Recognition of an anti-sigma factor antagonist by an antibody Fv

The target is an anti-sigma factor antagonist from Microbacteriaceae, or possibly one domain of that protein.

Target sequence: MDVTVSYEEGLIIAGIAGRFDVHSVEAFRDAVLERIDAARPNVVVDLSQVDFMDASALASLVNTLKATMAHHGSIVLANVSESARIILELTRLDQVFDQIEATGEAQRELRLAA

Starting Fv: VH: EVQLQQSGPELVKPGASVKMSCKASGYTFTSYKMHWVKQKPGQGLEWIGYINLETGRIKYNEKFKGKATLTSDKSSSTAYMELSSLTSEDSAVYYCARGDPMDYWGQGTLVTVSA VL: DIVMTQSPATLSVTPGDRVSLSCRASQSINNFLHWYRQKSHESPRLLIKYATESVSGIPSRFSGSGSGSDFTLSINSVEPEDVGVYYCQNDYKVPQTFGSGTKLEIK

Computed backbone of the complex, before any changes:
């Protein structure tokens, strides 16, 4: 897994590429989860380059949702790949997470909600 | 008003340990990380580590593993750092700072290690 | 570890001057770069966050630019109170690291 992060006025923007699985949990925690706090409560996770997800990846996304909610923020999944979409649908987590196309749209949605 | 009040200066002998405190007020203590930063006299800033007060996760600069120990007491909104096996290289001002980024800093605790 | 290189080490200026302070990271840190000023006998103070974002309570004469590995702090009209040491800081990876500082002096 490769993870890239950037920050824009209260919004953490993360891109994940490759396999998002049990071997990725610590890297995702360090890059994304550990950055969430009262000053940075909102997250966009771009899943466009994800080619596999397992239960550990789903748990990481749920923990991220909980962290954002603890600070009155939100998480949005952007550009969800076919591989990631299938797993989200099989677990019904597609109904838990807000999803969008294009990272720019996510920024506008989260800022308006805030 | 956000404030970080650090414990007073320490004069200690080589080989001893010292534990300093950083009491937070004016915000929700557990909503932020607490960082610790070293500054030797007339020198720059060196990051020691942080404690995530929400999760309890601790990250150390490898240089300070075994030297510094970070703890907290959530009931008193106080973060602590203990320095062990002190040498003259440990003589410095030590800051706590609320992160990220480090927008509020304590006033510093001066540690002087003298034979 | 990501090395943060600041230049110049010392900058002597006249009040009213426009100045620029340079910070270079040894690898890309995207925009996880923060600027601090430390006045003599004081704690550091955050000036600019995420390379370019303003901080509440900081005069508008301070601005930041850059991304990736090359960053600049600008003061568009230096005032006597701006004397101090300016540090840049990497917040992209552990260990977080500071530059060696730029000392700003008034002539």
């Amino acid at each position: 897994m490769d993870v890239t992060v950037s920050y824009e006025e209260g919004l953490i923007i993360a891109g994940i590429a490759g396999r998002f699985d049990v071997h990725s949990v610590e890297a995702f925690r360090d890059a994304v989860l550990e950055r969430i706090d009262a000053a940075r409560p909102n997250v966009v996770v771009d899943l466009s380059q994800v080619d596999f997800m397992d239960a550990s990846a789903l748990a990481s996304l749920v923990n991220t949702l909980k962290a954002t909610m603890a600070h009155h923020g939100s998480i949005v999944l952007a550009n969800v790949s076919e591989s990631a979409r299938i797993i989200l649908e099989l677990t019904r987590l597609d109904q838990v997470f807000d999803q969008i196309e294009a990272t720019g749209e996510a920024q506008r949605e989260l800022r308006l909600a805030a | 008003e956000v404030q970080l009040q650090q414990s007073g200066p320490e004069l200690v002998k080589p080989g001893a340990s010292v534990k300093m405190s950083c009491k937070a007020s004016g915000y929700t203590f557990t909503s932020y990380k607490m960082h610790w930063v070293k500054q030797k006299p007339g020198q720059g800033l060196e990051w020691i580590g942080y404690i995530n007060l929400e999760t309890g996760r601790i990250k150390y600069n490898e240089k300070f593993k075994g030297k510094a120990t970070l703890t907290s007491d959530k009931s008193s909104s106080t973060a602590y750092m203990e320095l062990s096996s002190l040498t003259s290289e440990d003589s410095a001002v030590y800051y706590c700072a609320r992160g990220d980024p480090m927008d509020y800093w304590g006033q510093g605790t001066l540690v002087t290690v003298s034979a | 570890d990501i090395v943060m290189t600041q230049s110049p080490a010392t900058l002597s200026v006249t009040p009213g001057d426009r100045v620029s302070l340079s910070c270079r990271a040894s690898q890309s840190i995207n925009n996880f770069l923060h600027w601090y000023r430390q006045k003599s006998h004081e704690s550091p103070r955050l000036l600019i966050k995420y390379a370019t974002e303003s901080v509440s309570g900081i005069p508008s004469r301070f601005s930041g630019s850059g991304s990736g590995s090359d960053f600049t702090l600008s003061i568009n009209s230096v005032e006597p109170e701006d004397v101090g040491v300016y540090y840049c800081q990497n917040d992209y990876k552990v260990p977080q690291t500071f530059g060696s500082g730029t000392k700003l002096e008034i002539k």

The site combines a strand running from V3 to E8, an acid-rich helix carrying E26, R29, D30, E34 and R35, and a loop from D37 to R40. Nearby lie E9, just past the strand, and A70 and H71 on another helix. Binder residues are marked VH or VL, target residues have no prefix, and numbering is sequential along each chain rather than by an antibody scheme. All structures and binding effects described here are computed, not measured.

In the starting model, VL lies along the strand and reaches R35, while VH faces the acidic helix and the loop. Each mutant is built on, and compared with, the best design so far, called the template.

If the binder undergoes VL F32L/E53R, its complex with the target is predicted to form more readily. In CDR-L1, the phenylalanine rests against V5, S6, Y7 and R35, whereas the leucine keeps only V5. In CDR-L2, the glutamate contacts Y7 and E9 and hydrogen bonds to the E9 backbone, while the arginine only grazes E8 and E9. A positive charge may suit these acidic neighbours, but the effects of the two mutations cannot be separated here. This mutant becomes the template.

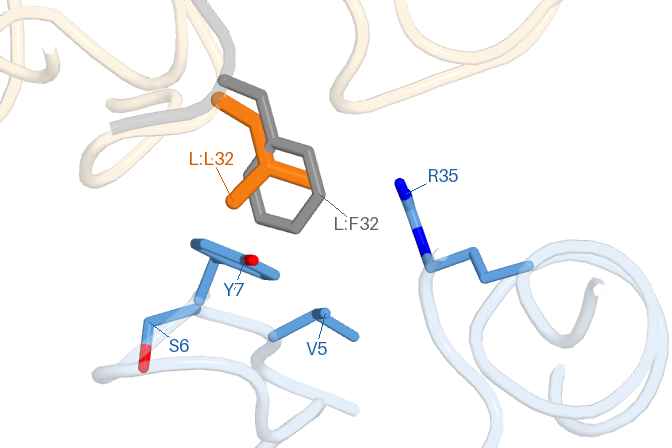
VL F32L is shown with the old side chain in gray, the new one in orange, and target V5, S6, Y7 and R35 in blue. Throughout, dashed lines are the polar contacts of just the one model drawn; some don't hold up in repeat predictions, and the text doesn't count them.

What VL L32Q does to predicted binding is reduce it sharply. The glutamine lies against Y7 instead of V5, and the backbone of VL Y92 loses its hydrogen bond to R35. New salt bridges to E8 and E9 do not compensate. A polar amide is probably a poor cover for the nonpolar surface around V5, and the leucine stays.

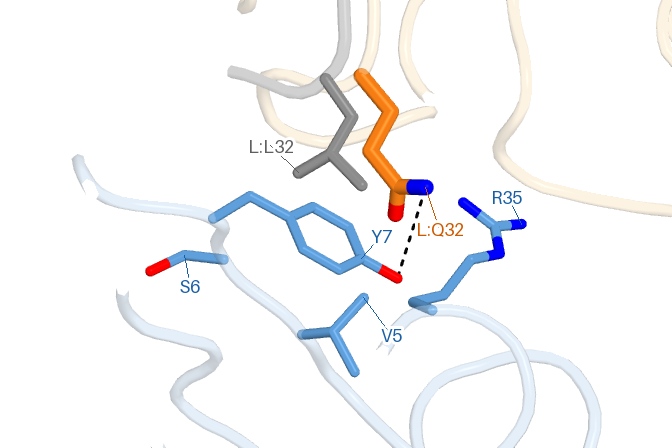
VL L32Q is shown with target V5, S6, Y7 and R35.

The mutant VH S31V/VL N31Q is expected to be a far worse binder. In the template, VH S31 in CDR-H1 makes a backbone-to-backbone hydrogen bond with A38, and VL N31 in CDR-L1 bonds to the backbone of Y7. The mutant cannot be placed reliably on the target, so there are no new contacts to show which mutation does the damage. Neither is kept.

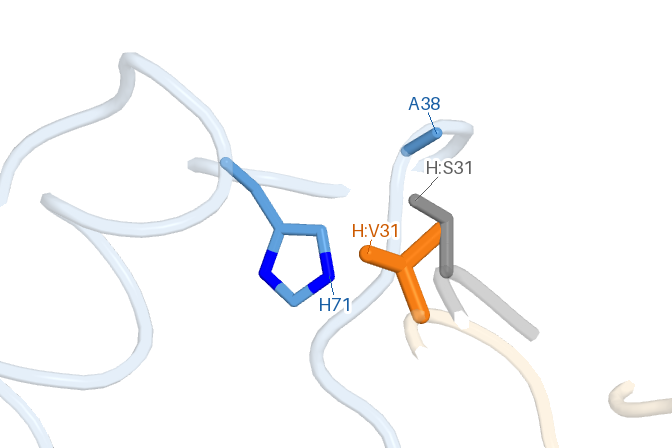
VH S31V is shown with target A38 and H71.

With VH D100W, the modelled complex forms about as readily as the template's. This CDR-H3 position gives up a salt bridge with R40 and instead lays an indole against E34, R35 and R40. The added surface may offset the lost charge pair, or neither may matter much. The template is unchanged.

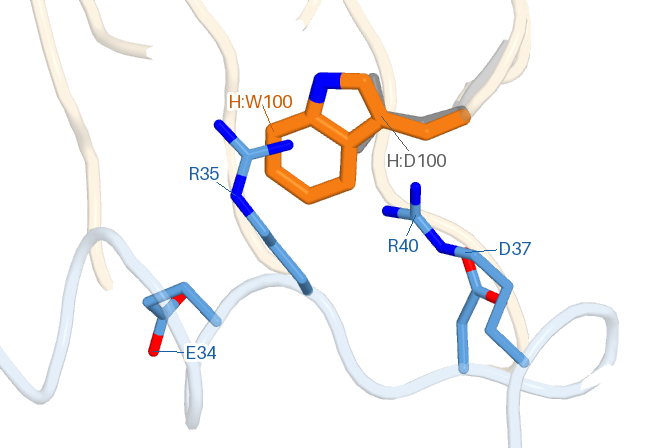
VH D100W is shown with target E34, R35, D37 and R40.

The predicted effect of VH N52H/VL D91S is to reduce binding. The histidine in CDR-H2 still touches E34 but lacks the asparagine's hydrogen bond to it. The serine in CDR-L3 keeps a backbone hydrogen bond to R35 but cannot replace the aspartate's salt bridge. Elsewhere, VH D100 loses its pairing with R40 and VH R57 gains one with E34. Either mutation could be responsible, and both are dropped.

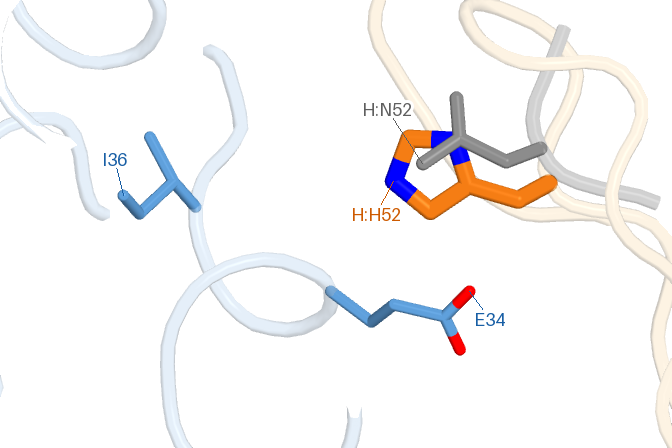
VH N52H is shown with target E34 and I36.

VH R57Y is, by prediction, probably a better binder. The arginine in CDR-H2 forms salt bridges with E26 and D30 but sits close to the like charge of R29. The tyrosine preserves the packing against R29 and E34 and hydrogen bonds to D30, while VH K59 takes over the pairing with E26. Relief of repulsion, with both acids still engaged, plausibly outweighs the hydrogen bonds lost from VH Y50 to E34 and from VH E54 to H71. The mutation joins VL F32L/E53R in the template.

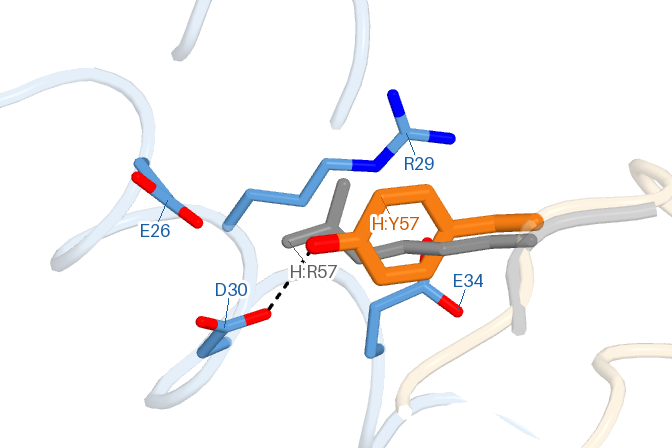
VH R57Y is shown with target E26, R29, D30 and E34.

If this template undergoes VH E54L/VL L32F, the complex is predicted to form about as readily. The leucine in CDR-H2 settles against H71, which the glutamate scarcely reaches. The restored phenylalanine extends its contacts from V5 and S6 to Y7 and R35, while VL D91 loses its salt bridge with R35. The wider packing brings no net gain, and the pair is not adopted.

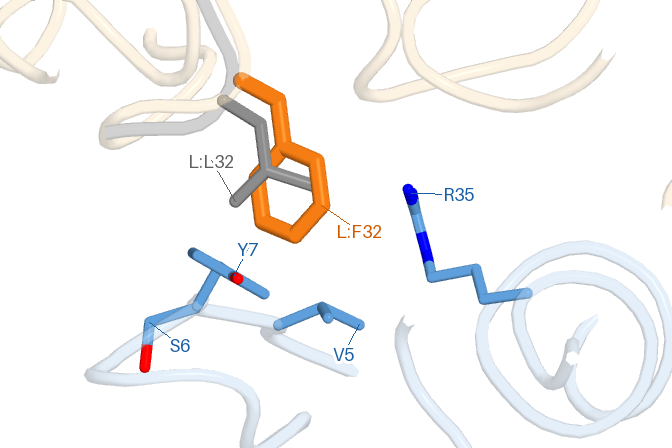
VL L32F is shown with target V5, S6, Y7 and R35.

VH D100T does essentially nothing to computed binding. A backbone hydrogen bond to R40 replaces the salt bridge. Since threonine offers little bulk in compensation, the charge at this position appears dispensable. The template keeps its aspartate.

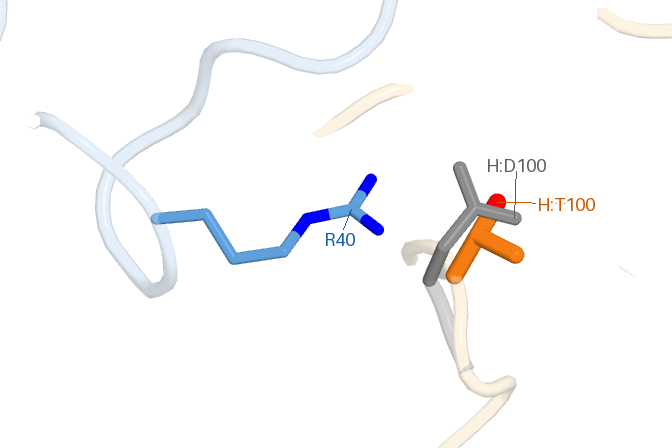
VH D100T is shown with target R40.

VH S31G is predicted to be a neutral change and is not retained. The hydrogen bond to A38 uses only backbone atoms, so glycine makes it as serine does. The serine side chain seems to add little, as does the contact between VH Y32 and D37, which disappears.

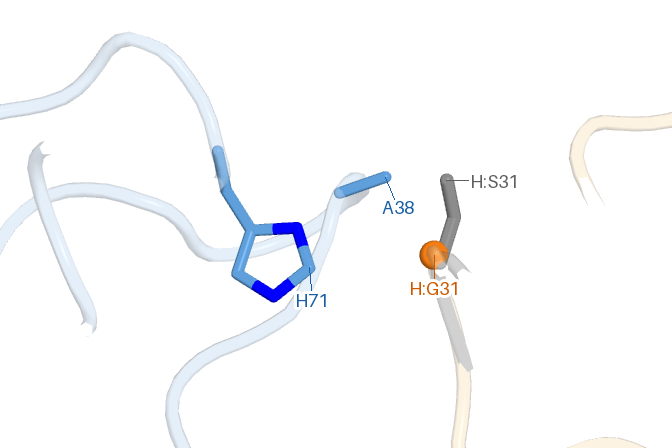
VH S31G is shown with target A38 and H71.

With VH S31G/VL L32F, the complex is expected to form about as readily as before. The bond to A38 survives, the phenylalanine adds Y7 and R35 to its contacts, and VH E54 now leans on A70 and H71. Against this, VH Y32 leaves D37 and the salt bridge from VL D91 to R35 is again lost. Gains and losses may cancel, and the template stands.

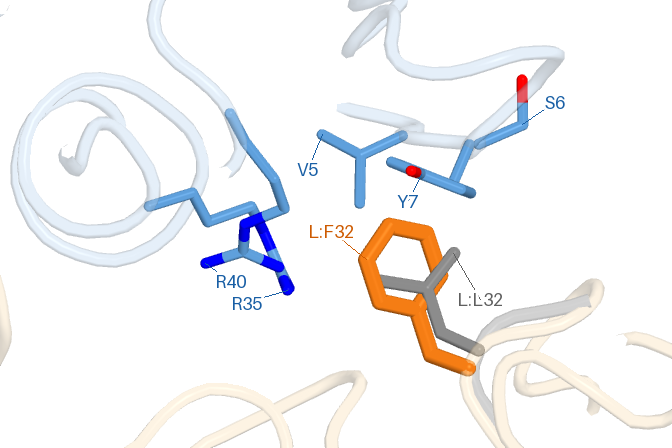
VL L32F is shown with target V5, S6, Y7, R35 and R40.

What VH E54L/D100T does to predicted binding is essentially nothing. Here the leucine only brushes A70 and H71, as the glutamate does, and the threonine again exchanges the R40 salt bridge for a backbone hydrogen bond. The interface apparently tolerates losing both negative charges at once, but neither mutation is carried forward.

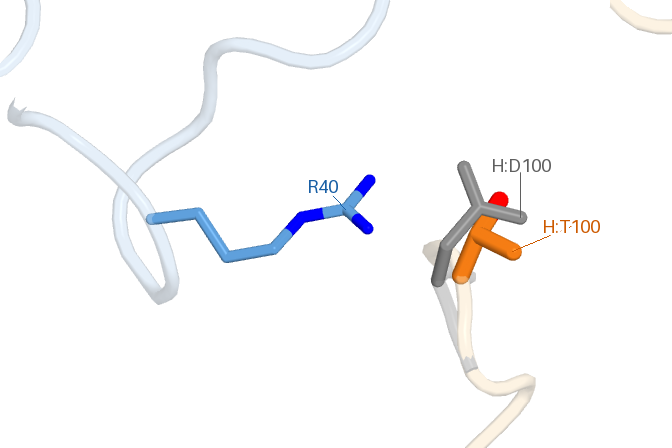
VH D100T is shown with target R40.

VH E54L alone is also modelled as a neutral change. The leucine turns a glancing approach to A70 and H71 into packing against H71. That contact is probably too peripheral to contribute much, and the glutamate remains.

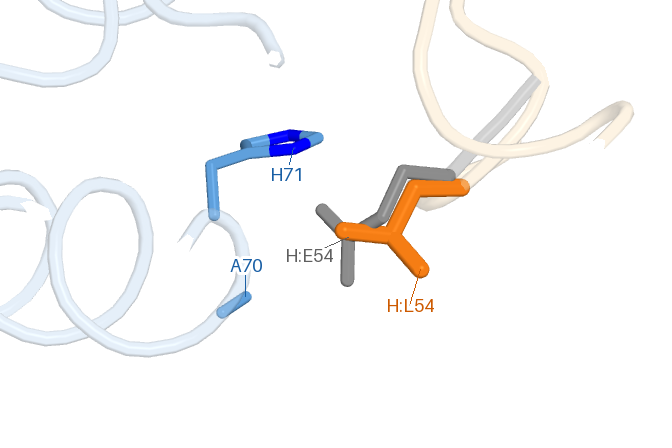
VH E54L is shown with target A70 and H71.

If the binder undergoes VH D100S, its complex is predicted to form about as readily. Serine, like threonine, holds R40 through a backbone hydrogen bond in place of the salt bridge. New hydrogen bonds from VH K33 to the I36 backbone and from VH E54 to H71 bring no evident benefit. The position accepts acidic, small polar and large aromatic side chains, and the template is left as it is.

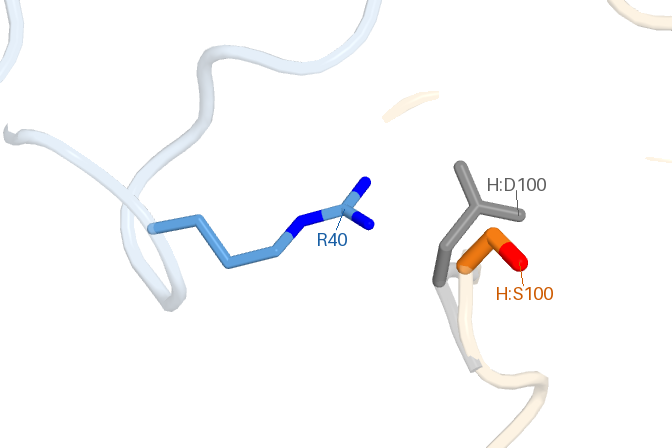
VH D100S is shown with target R40.

The computed effect of VL D91Q is to reduce binding, and the mutant is set aside. Glutamine retains the backbone hydrogen bond to R35 but loses the salt bridge, and hydrogen bonds gained in VH do not make up for it. Together with the earlier mutant containing VL D91S, this suggests that a short acidic side chain suits R35. The bridge may not be the whole explanation, however, because mutants carrying VL L32F lose it without penalty, perhaps because the ring packs against R35 instead.

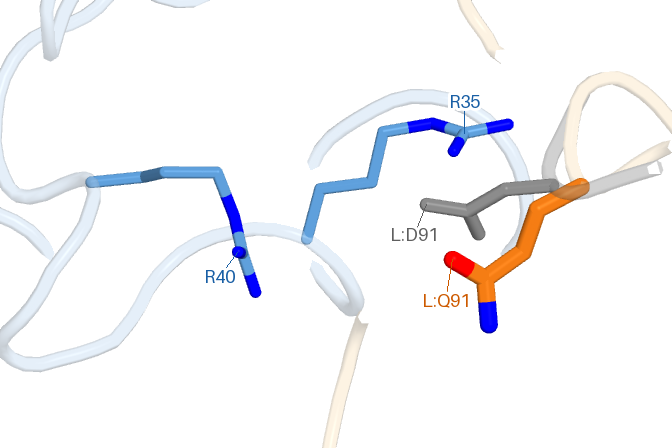
VL D91Q is shown with target R35 and R40.

VL R53K is expected to be a neutral change. In the current template the arginine forms a salt bridge with E9, whereas the lysine hardly reaches that residue. This particular bridge seems to be worth little, and the arginine stays.

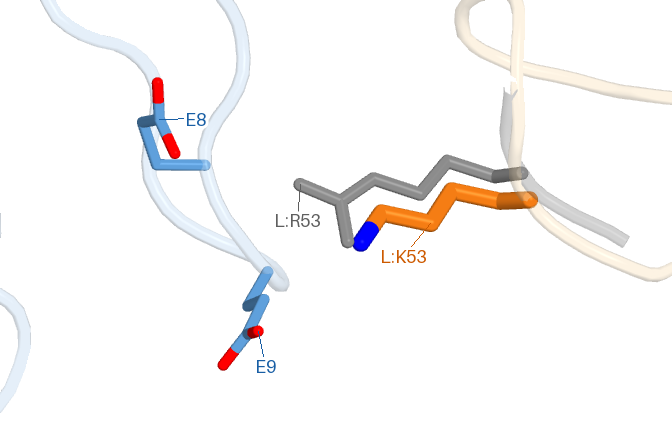
VL R53K is shown with target E8 and E9.

With VL L32F/R53E, which restores the starting VL, the modelled complex forms about as readily as the template's. The phenylalanine covers V5, S6, Y7, I12 and R35, and the glutamate packs against Y7 and hydrogen bonds to it. The salt bridges from VL R53 to E9 and from VL D91 to R35 are lost. The earlier advantage of VL F32L/E53R is thus not evident once VH Y57 is present, and the contacts do not explain why. The reversion is not adopted.

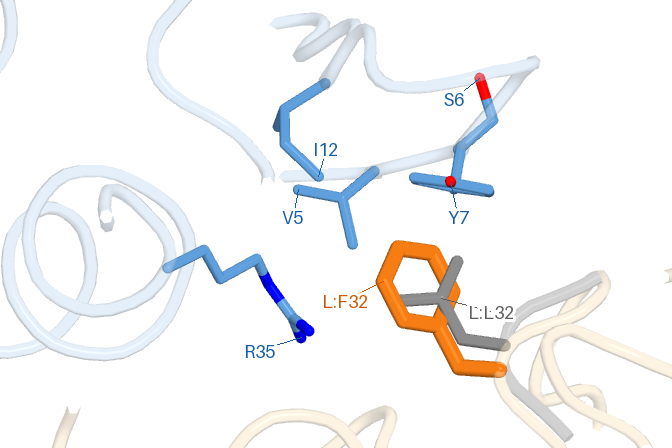
VL L32F is shown with target V5, S6, Y7, I12 and R35.

VH T55W does essentially nothing to predicted binding. The threonine in CDR-H2 lies just within reach of R29 and E34, while the much larger tryptophan rests on A67. A contact with one small side chain at the edge of the site probably offers too little, and the mutation is not kept.

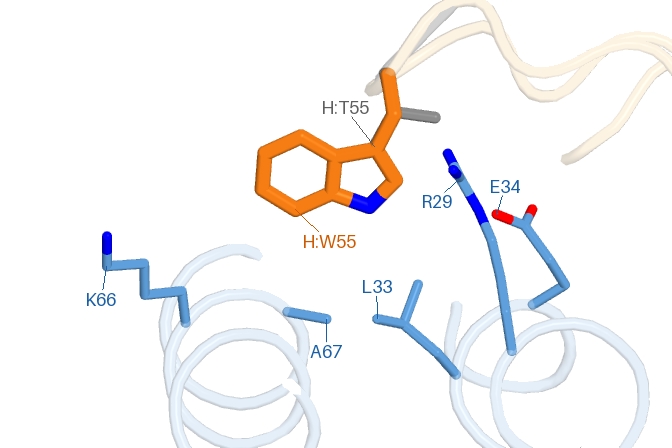
VH T55W is shown with target R29, L33, E34, K66 and A67.

The best design overall carries VH R57Y and VL F32L/E53R, and it is predicted to bind far better than the starting Fv, with a confidently modelled interface.

Final Fv: VH: EVQLQQSGPELVKPGASVKMSCKASGYTFTSYKMHWVKQKPGQGLEWIGYINLETGYIKYNEKFKGKATLTSDKSSSTAYMELSSLTSEDSAVYYCARGDPMDYWGQGTLVTVSA VL: DIVMTQSPATLSVTPGDRVSLSCRASQSINNLLHWYRQKSHESPRLLIKYATRSVSGIPSRFSGSGSGSDFTLSINSVEPEDVGVYYCQNDYKVPQTFGSGTKLEIK

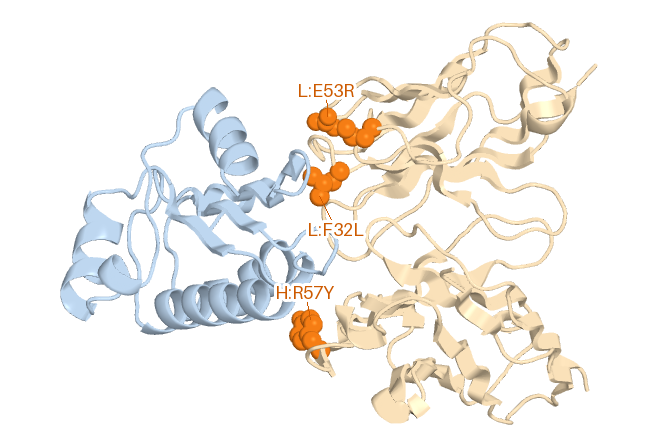
The final complex is shown with the target in pale blue, the binder in pale orange, and the side chains that differ from the start as orange spheres.

Along the acidic helix, the predictions favor tyrosine over arginine at VH 57, where an uncharged ring can lie against R29 and E34 and hydrogen bond to D30. This is the only mutation that improves predicted binding when tried alone. Beside it, VH K59 pairs with E26 and D30, and VH N52 hydrogen bonds to E34, although neither is tested in isolation. Along the strand, the predictions favor a hydrophobic residue at VL 32, either leucine or phenylalanine, to cover V5. Opposite R35, they favor aspartate at VL 91.

The changes to avoid are glutamine at VL 32 or VL 91 and the combinations VH S31V/VL N31Q and VH N52H/VL D91S. The cautious choice is therefore serine or glycine at VH 31, with asparagine at both VL 31 and VH 52. VH 54, VH 55, VH 100 and, in the final background, VL 53 tolerate the alternatives tried, and extra bulk at those three VH positions adds contacts without improving predicted binding.